Antibody substitutions against a Streptomyces AraC family regulator

The target is an AraC family transcriptional regulator from Streptomyces, possibly a single domain of it. The site is a largely helical surface with a short loop and several arginines.

Target sequence: MPWPWLEQWVISERLEAACRLLTSPQHAGLPVSAVAARCGFTSPSHFTRRFRATYGVTPREWRRHRTGEASRAVPEDRP

Starting antibody Fv: VH: EVKLVESGGGLVKPGGSLKLSCAASGFTISKYVMSWVRQTPEKRLEWVATISKPGGYTYSLDSVKGRFTFFRDNARNTLYLQMSSLRSEDTAMYFCSRRNYESDDIYWGQGTLVTVSS VL: DVLMTQTPLSLPVGLGDQASISCRSSQSLVDEQGDIALEWYLQKPGQSPKLLIYKGSNRFSGVPDRFSGSGSGTDFTLKISRVEAEDLGVYYCFQYITLPFTFGGGTKLEIK

Backbone model:
């Protein structure tokens, strides 16, 4: 019996790894489809849908921007 | 029923600050990509920002970077927009929205009015 | 930035007429999946915008079949086959392929 929260956790871990790989200078030439495969996605289109649903932009747009917007956490304290 | 309710708008002088709230009900805010969109007095719609599911990634207009801060409070199921150094150009109705790219649904709040008057 | 050009800015029609609204983007809106990242919204006075069409041509739930979207990677059309009074308002196209995400300038549909 699959555990739905475990599957979601595995997918989220793969997507986080993809974020790091997409923005790594050492991997700037790596196609989005190759990033998907290295992060354990068998379908580039499934990867892109899940990535967009999580991060709000496509993997291609994520890489292209390479901004300080990739900073980590929402501040706990409010202004 | 899914609802988004914005609040915190008001009249402020240029250079002032406001904090907008977007209170969500009927869903868990941390499970969705959230956005802010504003509508100017000329009725132009402008996307302002998108906040990723993990809450650590925010994309915004260049014109608001350094002035607007976006964050979530998952315990209160509320999205916040802290505005500072407000300009007359920031005068608009501010909407928050929830988008699910997998199901293609989208929900908007009713908006909250921000007026920056010199 | 992706420029979204809507024409016409104002579209007077008679009830029961067909209406056609154009949206042109300065670059392709086809994403990595081959989907069109283009939406159409209607905003009635005093209301927030409401989704009509997603992915260029798909009607959102509850949208009447008199609304249809079509188009290619840069040229898009929203058609209303028989305009009804509740269709009046401002129509916006929206792209979400490239940051910053952008709306068209709007087309006001009004009774002549």
């Amino acid at each position: 019996m699959p555990w739905p929260w475990l599957e979601q956790w595995v997918i989220s871990e793969r997507l986080e790894a993809a974020c790091r790989l997409l923005t790594s200078p050492q991997h700037a030439g790596l196609p989005v489809s190759a990033v998907a495969a290295r992060c354990g996605f068998t379908s580039p289109s499934h990867f892109t849908r899940r990535f967009r649903a999580t991060y709000g932009v496509t993997p291609r747009e994520w890489r292209r921007h390479r901004t300080g917007e990739a900073s980590r956490a929402v501040p706990e304290d409010r202004p | 029923e899914v609802k988004l309710v914005e609040s915190g708008g008001g009249l402020v002088k240029p250079g002032g600050s406001l904090k907008l709230s977007c209170a969500a009900s009927g869903f868990t805010i941390s499970k969705y990509v959230m956005s802010w969109v504003r509508q100017t007095p000329e009725k132009r719609l402008e996307w302002v920002a998108t906040i990723s599911k993990p809450g650590g990634y925010t994309y915004s207009l260049d014109s608001v970077k350094g002035r607007f801060t976006f964050f979530r409070d998952n315990a209160r199921n509320t999205l916040y927009l802290q505005m500072s150094s407000l300009r007359s150009e920031d005068t608009a109705m501010y909407f928050c929205s929830r988008r699910n790219y997998e199901s293609d649904d989208i929900y908007w709040g009713q908006g909250t009015l921000v007026t920056v008057s010199s | 930035d992706v420029l979204m050009t809507q024409t016409p800015l104002s579209l007077p029609v008679g009830l029961g007429d067909q209406a056609s609204i154009s949206c042109r983007s300065s670059q392709s809106l086809v994403d990595e999946q081959g989907d069109i990242a283009l939406e159409w919204y209607l905003q009635k006075p005093g209301q927030s915008p409401k989704l009509l069409i997603y992915k260029g041509s798909n009607r959102f739930s509850g949208v009447p079949d008199r609304f249809s979207g079509s188009g290619s990677g840069t040229d898009f059309t929203l058609k209303i086959s028989r305009v009804e009074a509740e269709d009046l308002g401002v129509y916006y196209c929206f792209q979400y392929i490239t940051l910053p995400f952008t709306f068209g300038g709007g087309t006001k549909l009004e009774i002549k």

All structures and outcomes are computed, not measured, with each effect drawn from a comparison of predicted interfaces. Numbering is sequential along each chain, without an antibody numbering scheme. Binder residues are marked heavy or light, and the parent is the best design so far.

How would heavy p.Thr50Met, p.Ser52Leu and p.Tyr59Leu change engagement with the target?

Result: They greatly weaken predicted engagement, so the parent stays. In the parent, heavy Ser52 rests against target Tyr55, while heavy Tyr59 hydrogen-bonds to that residue's backbone and contacts target Val57 and Trp62. Leucine cannot supply that bond, and the other substitutions may crowd the loop, but the variant cannot be placed reliably.

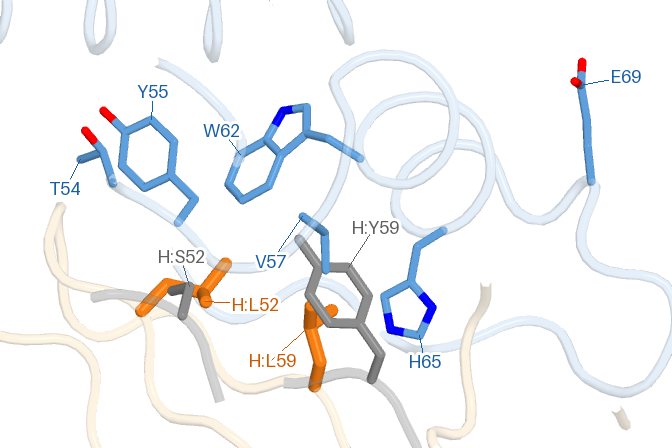
Heavy p.Tyr59Leu and p.Ser52Leu near target Tyr55, Val57 and Trp62, with old side chains gray, new ones orange and target residues blue. Dashes in these pictures mark polar contacts in a single prediction; the description keeps to bonds found in a majority of the models.

Do heavy p.Pro54Asp and p.Tyr59Gly with light p.Thr98Asn undermine what the parent does well?

Result: Yes, predicted binding is worse, and they are dropped. Heavy Pro54 lies against target Thr54 and Tyr55, whereas aspartate sits near target Glu16, probably repelling it. Glycine forfeits the heavy Tyr59 contacts, and the binder shifts.

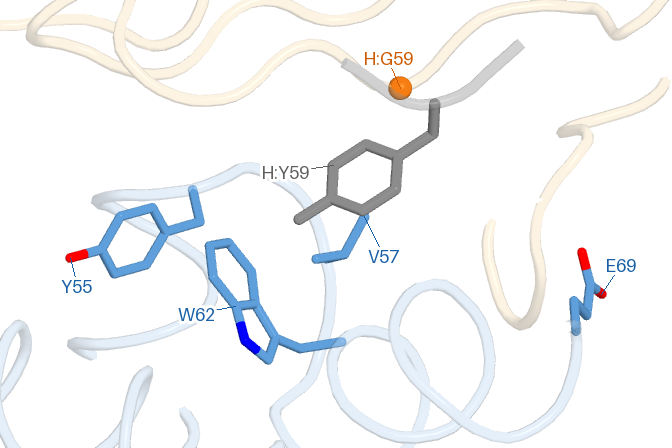
Heavy p.Tyr59Gly near target Tyr55, Val57 and Trp62.

Is the variant with heavy p.Gly56Lys and light p.Glu32Tyr better, worse or the same as the parent?

Result: About the same in prediction, so the parent stays. Light position 32 trades its salt bridge and hydrogen bond with target Arg60 for contact with target Pro44, and the pose moves. A new salt bridge from heavy Lys56 to target Glu16 may compensate.

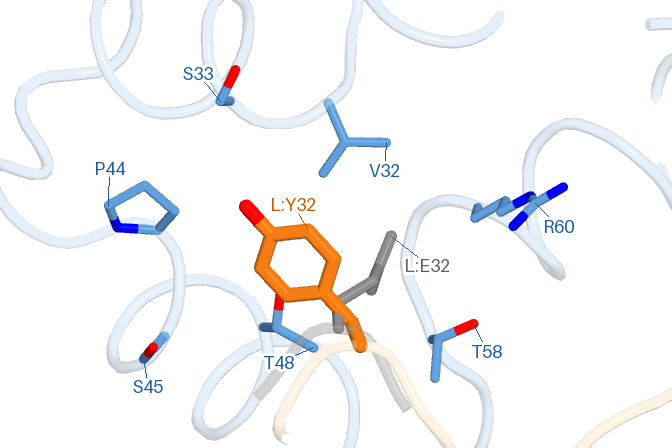
Light p.Glu32Tyr near target Pro44, Thr48 and Arg60.

How would heavy p.Tyr59Gln and light p.Tyr96Met change engagement?

Result: They leave modelled engagement about unchanged and are not kept. Glutamine retains only the contact with target Val57, and light Met96 makes a backbone hydrogen bond with target Arg52. New contacts from heavy Thr50 and Tyr101 to target Gly56 may offset losses that include the salt bridge to target Arg50.

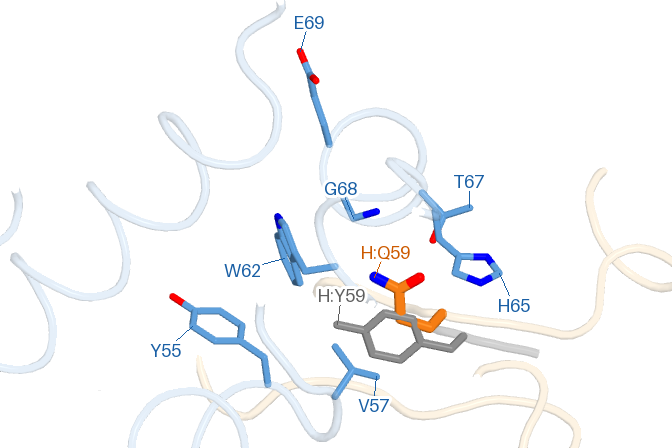
Heavy p.Tyr59Gln near target Tyr55, Val57 and Trp62.

Does heavy p.Gly56Leu with light p.Glu32Thr and p.Leu99Gln undermine the parent?

Result: Yes, predicted binding is far worse, and the parent stays. Threonine cannot form the salt bridge to target Arg60, and polar glutamine replaces a leucine nestled against target Val57, Glu61 and His65. Either could matter, but no dependable pose emerges.

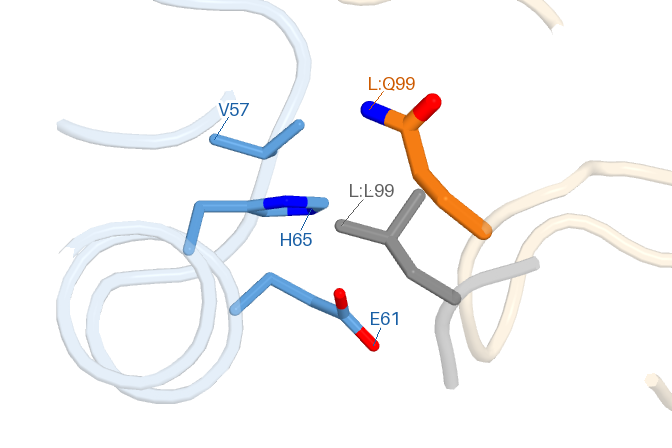
Light p.Leu99Gln near target Val57, Glu61 and His65.

Is the heavy p.Gly55Ile and p.Gly56Ile variant better, worse or the same?

Result: About the same as computed, and it is not kept. Neither isoleucine touches the target consistently, which suggests that the extra bulk is tolerated but unused.

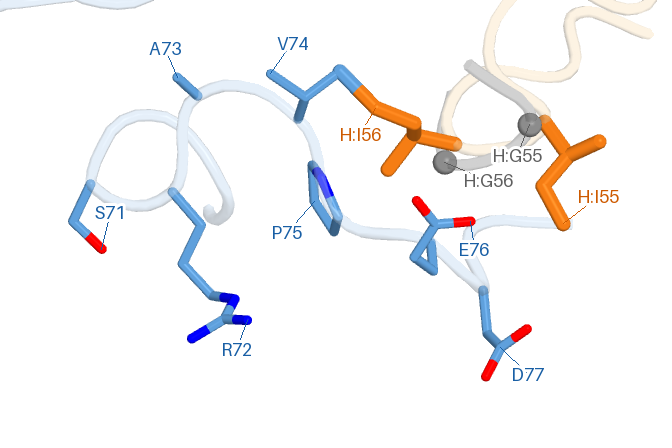
Heavy p.Gly55Ile and p.Gly56Ile with target Ser71 through Asp77.

How would heavy p.Thr50Phe, p.Ser52Asn and p.Tyr59Arg change engagement?

Result: They weaken predicted engagement and are dropped. Phenylalanine meets target Gly56 and Val57, and arginine bonds to target His65 and Glu69. However, the binder shifts, and heavy positions 54, 57 and 59 all lose target Tyr55, apparently a greater cost.

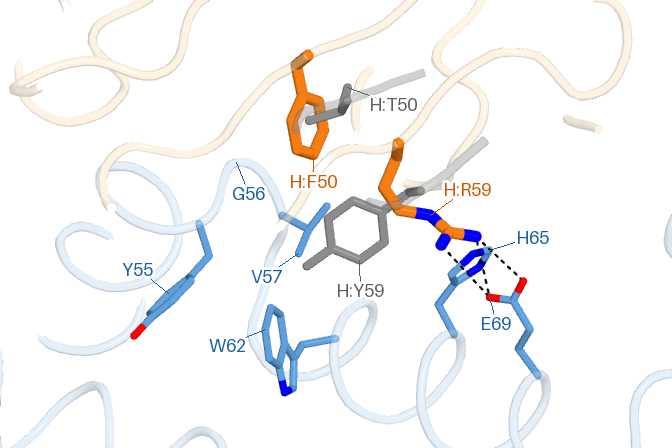
Heavy p.Tyr59Arg and p.Thr50Phe near target Tyr55, Val57, His65 and Glu69.

Do heavy p.Thr58Glu and light p.Leu99Phe undermine the parent?

Result: Yes, expected binding is worse, and the parent stays. Heavy Thr58 has no lasting contact to lose, so a poor fit of phenylalanine at light position 99 is plausible, although the pose is too uncertain to tell.

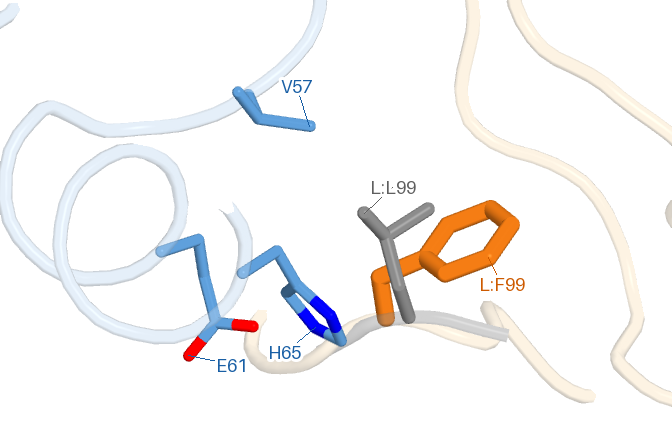
Light p.Leu99Phe near target Val57, Glu61 and His65.

Is the variant with heavy p.Tyr57Val and light p.Asp31Asn better, worse or the same?

Result: Far worse in prediction, and it is dropped. Valine removes a ring lying against target Tyr55 and Trp62, and asparagine removes the charge paired with target Arg52. No reliable pose emerges, and the two effects cannot be separated.

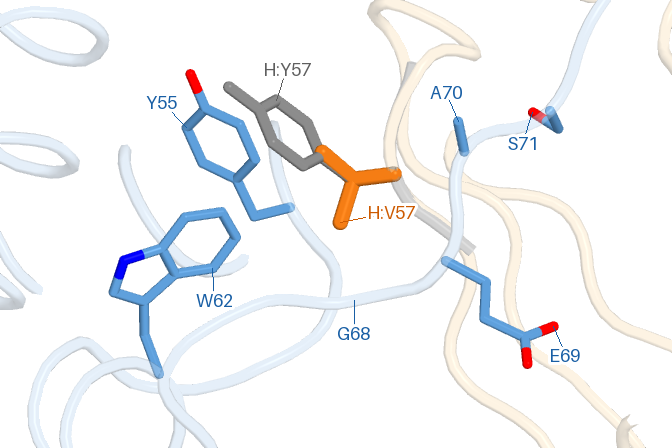
Heavy p.Tyr57Val near target Tyr55, Trp62 and Ala70.

How would heavy p.Val33Asp and p.Gly55Asp change engagement?

Result: They greatly weaken modelled engagement, so the parent stays. Heavy Val33 covers target Gly56, which offers no charge to balance an aspartate. Burying an acid there is probably costly, though the variant's placement is uncertain.

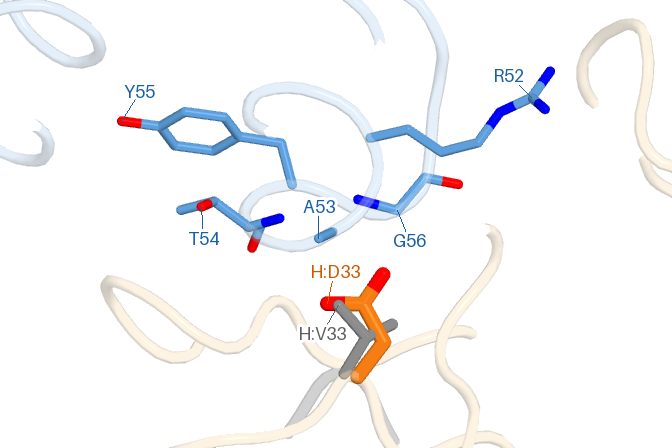
Heavy p.Val33Asp, overlaid on the parent's pose, near target Tyr55 and Gly56.

Do light p.Gln33Asn and p.Ile97Asp undermine the parent?

Result: No, they improve predicted binding, and this variant becomes the parent. Light Ile97 only grazes the target, whereas aspartate forms a salt bridge with target Arg60, which also gains a backbone hydrogen bond with light Val30. The shorter amide at light position 33 moves its hydrogen bond from target Arg49 to the target Ser45 backbone. Either substitution may contribute.

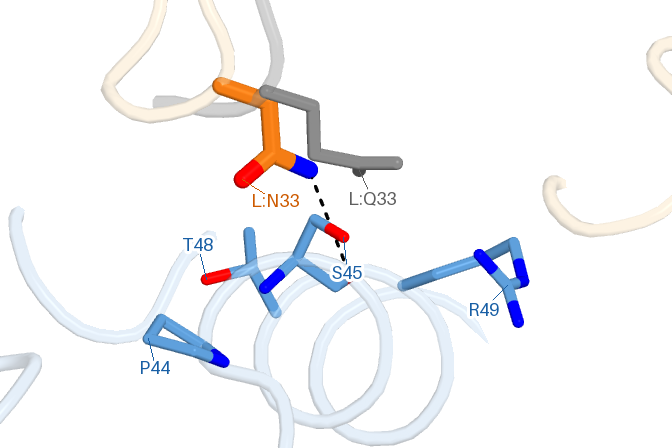
Light p.Gln33Asn near target Ser45, Thr48 and Arg49.

Is the heavy p.Lys53Ala and p.Gly56Asp variant better, worse or the same?

Result: Better in prediction, and both substitutions carry forward. Alanine keeps the packing and backbone hydrogen bond with target Thr54, while aspartate merely brushes target Tyr55. The contacts do not explain the gain, though a more negative binder may suit this arginine-rich site.

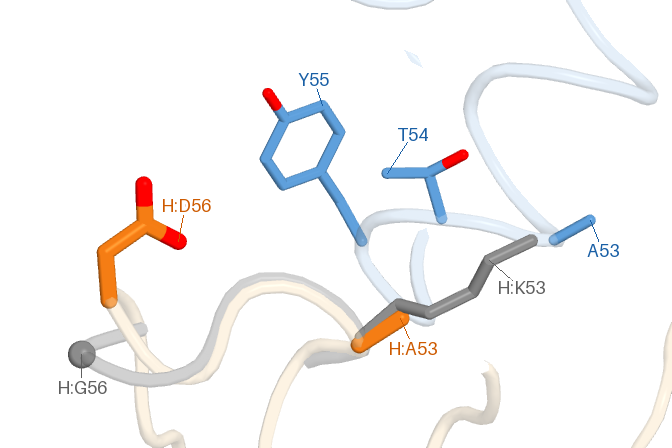
Heavy p.Lys53Ala and p.Gly56Asp near target Thr54 and Tyr55.

How would heavy p.Ile106Asn and light p.Ala37Ser change engagement?

Result: Computed engagement hardly changes, and neither is kept. Serine adds a hydrogen bond to target Arg52, but heavy Tyr101 and Glu102 lose contact with target Ala53, perhaps cancelling the benefit.

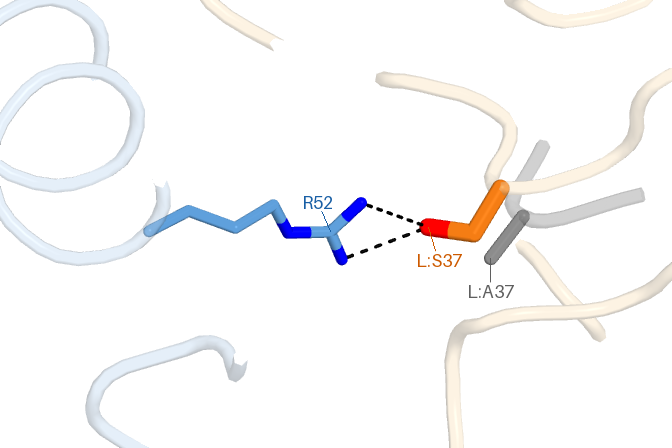
Light p.Ala37Ser near target Arg52.

Do heavy p.Asp56Asn and p.Glu102Asp with light p.Gly56Ala undermine the parent?

Result: No, they build on its predicted binding and make the new parent. Heavy Asn56 and Tyr57 now both hydrogen-bond to target Glu16, plausibly because a neutral amide can donate a bond where an acid would be repelled. Heavy Asp102 keeps the salt bridge to target Arg50, and light Ala56 has no consistent contact.

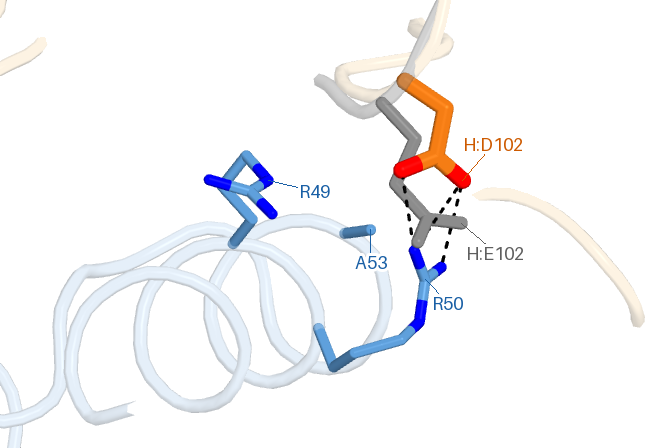
Heavy p.Glu102Asp near target Arg49, Arg50 and Ala53.

Is the variant with heavy p.Ser52Leu and light p.Thr98Lys and p.Leu99Lys better, worse or the same?

Result: Far worse as modelled, and it is dropped. Both light positions contact target Glu61 in the parent, but lysines there may be repelled by nearby target Arg64. The leucine may also crowd target Tyr55. Without a trustworthy pose, both ideas remain tentative.

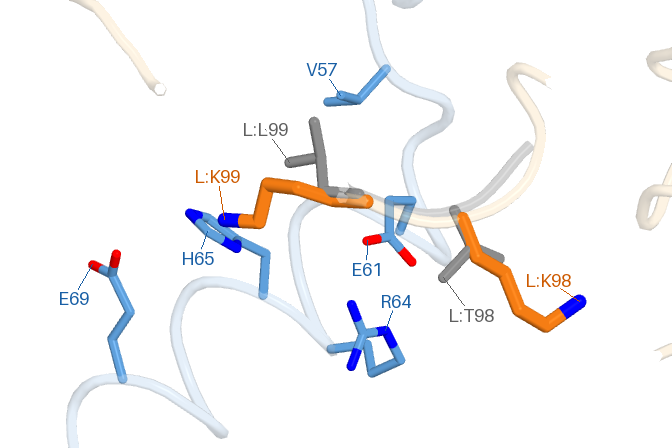
Light p.Leu99Lys and p.Thr98Lys, overlaid on the parent's pose, near target Glu61, Arg64 and His65.

How would heavy p.Ser52Arg and p.Asp102Leu change engagement?

Result: They greatly weaken predicted engagement, and the parent stays. Leucine touches target Arg49, Arg50 and Ala53 but gives up the salt bridge. Arginine still meets target Tyr55, yet both hydrogen bonds to target Glu16 disappear. The added packing seems a poor exchange for these polar bonds.

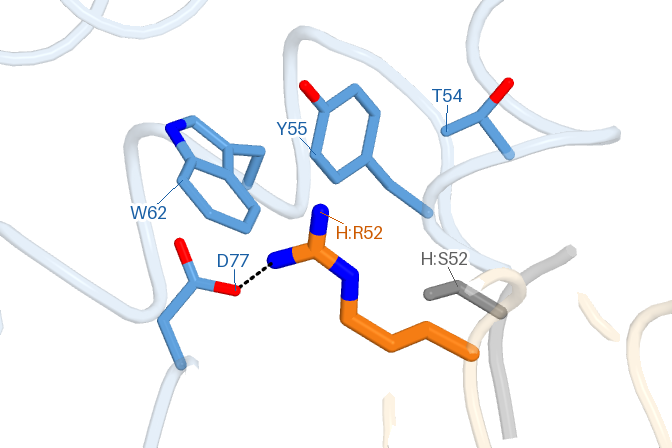
Heavy p.Ser52Arg near target Thr54, Tyr55 and Trp62.

Do light p.Asn33Gln, p.Asp97Ile and p.Leu99Val undermine the parent?

Result: Yes, predicted binding is worse, and they are dropped. Glutamine keeps the bond to target Ser45, but isoleucine loses the salt bridge to target Arg60, and the shorter valine no longer reaches target Val57. These two losses are the likelier causes.

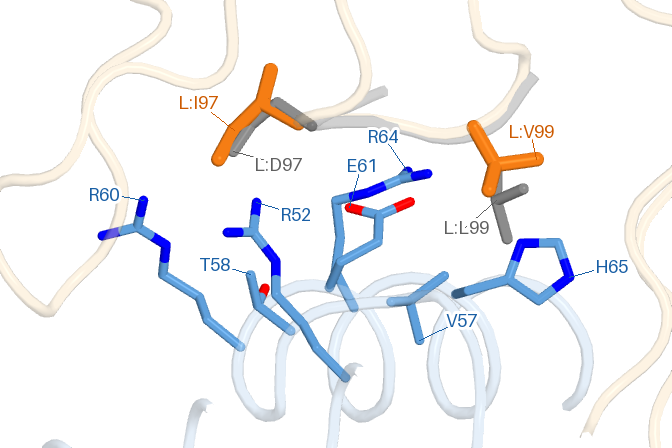
Light p.Leu99Val and p.Asp97Ile near target Val57, Arg60 and Glu61.

The best design overall carries heavy p.Lys53Ala, p.Gly56Asn and p.Glu102Asp with light p.Gln33Asn, p.Gly56Ala and p.Ile97Asp. It is predicted to bind far better than the starting design, through a confidently modelled interface.

Final sequence: VH: EVKLVESGGGLVKPGGSLKLSCAASGFTISKYVMSWVRQTPEKRLEWVATISAPGNYTYSLDSVKGRFTFFRDNARNTLYLQMSSLRSEDTAMYFCSRRNYDSDDIYWGQGTLVTVSS VL: DVLMTQTPLSLPVGLGDQASISCRSSQSLVDENGDIALEWYLQKPGQSPKLLIYKASNRFSGVPDRFSGSGSGTDFTLKISRVEAEDLGVYYCFQYDTLPFTFGGGTKLEIK

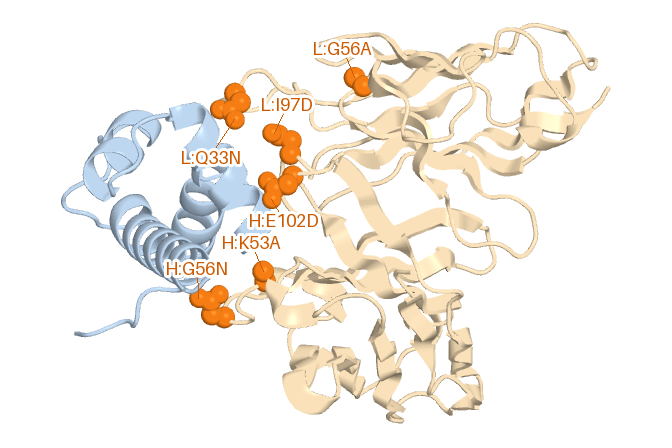
The final complex, with the target pale blue, the binder pale orange and side chains that differ from the start as orange spheres.

The predictions favor acids facing the target's arginines: light Asp31 at target Arg52, light Glu32 and Asp97 at target Arg60, and heavy Asp102 at target Arg50. They also favor neutral hydrogen-bond donors, with heavy Asn56 and Tyr57 at target Glu16 and light Asn33 at target Ser45. Around target Tyr55 and the adjoining loop, they favor a close fit from small heavy Ser52, nonpolar heavy Val33 and Pro54, aromatic heavy Tyr57 and Tyr59, and light Leu99, although one variant tolerates glutamine at heavy position 59.

Because every substitution comes with others, each of these preferences is an inference. With that caution, the predictions argue against enlarging heavy Ser52, replacing light Leu99, putting acids at heavy positions 33 or 54, or giving up a salt bridge without a compensating bond.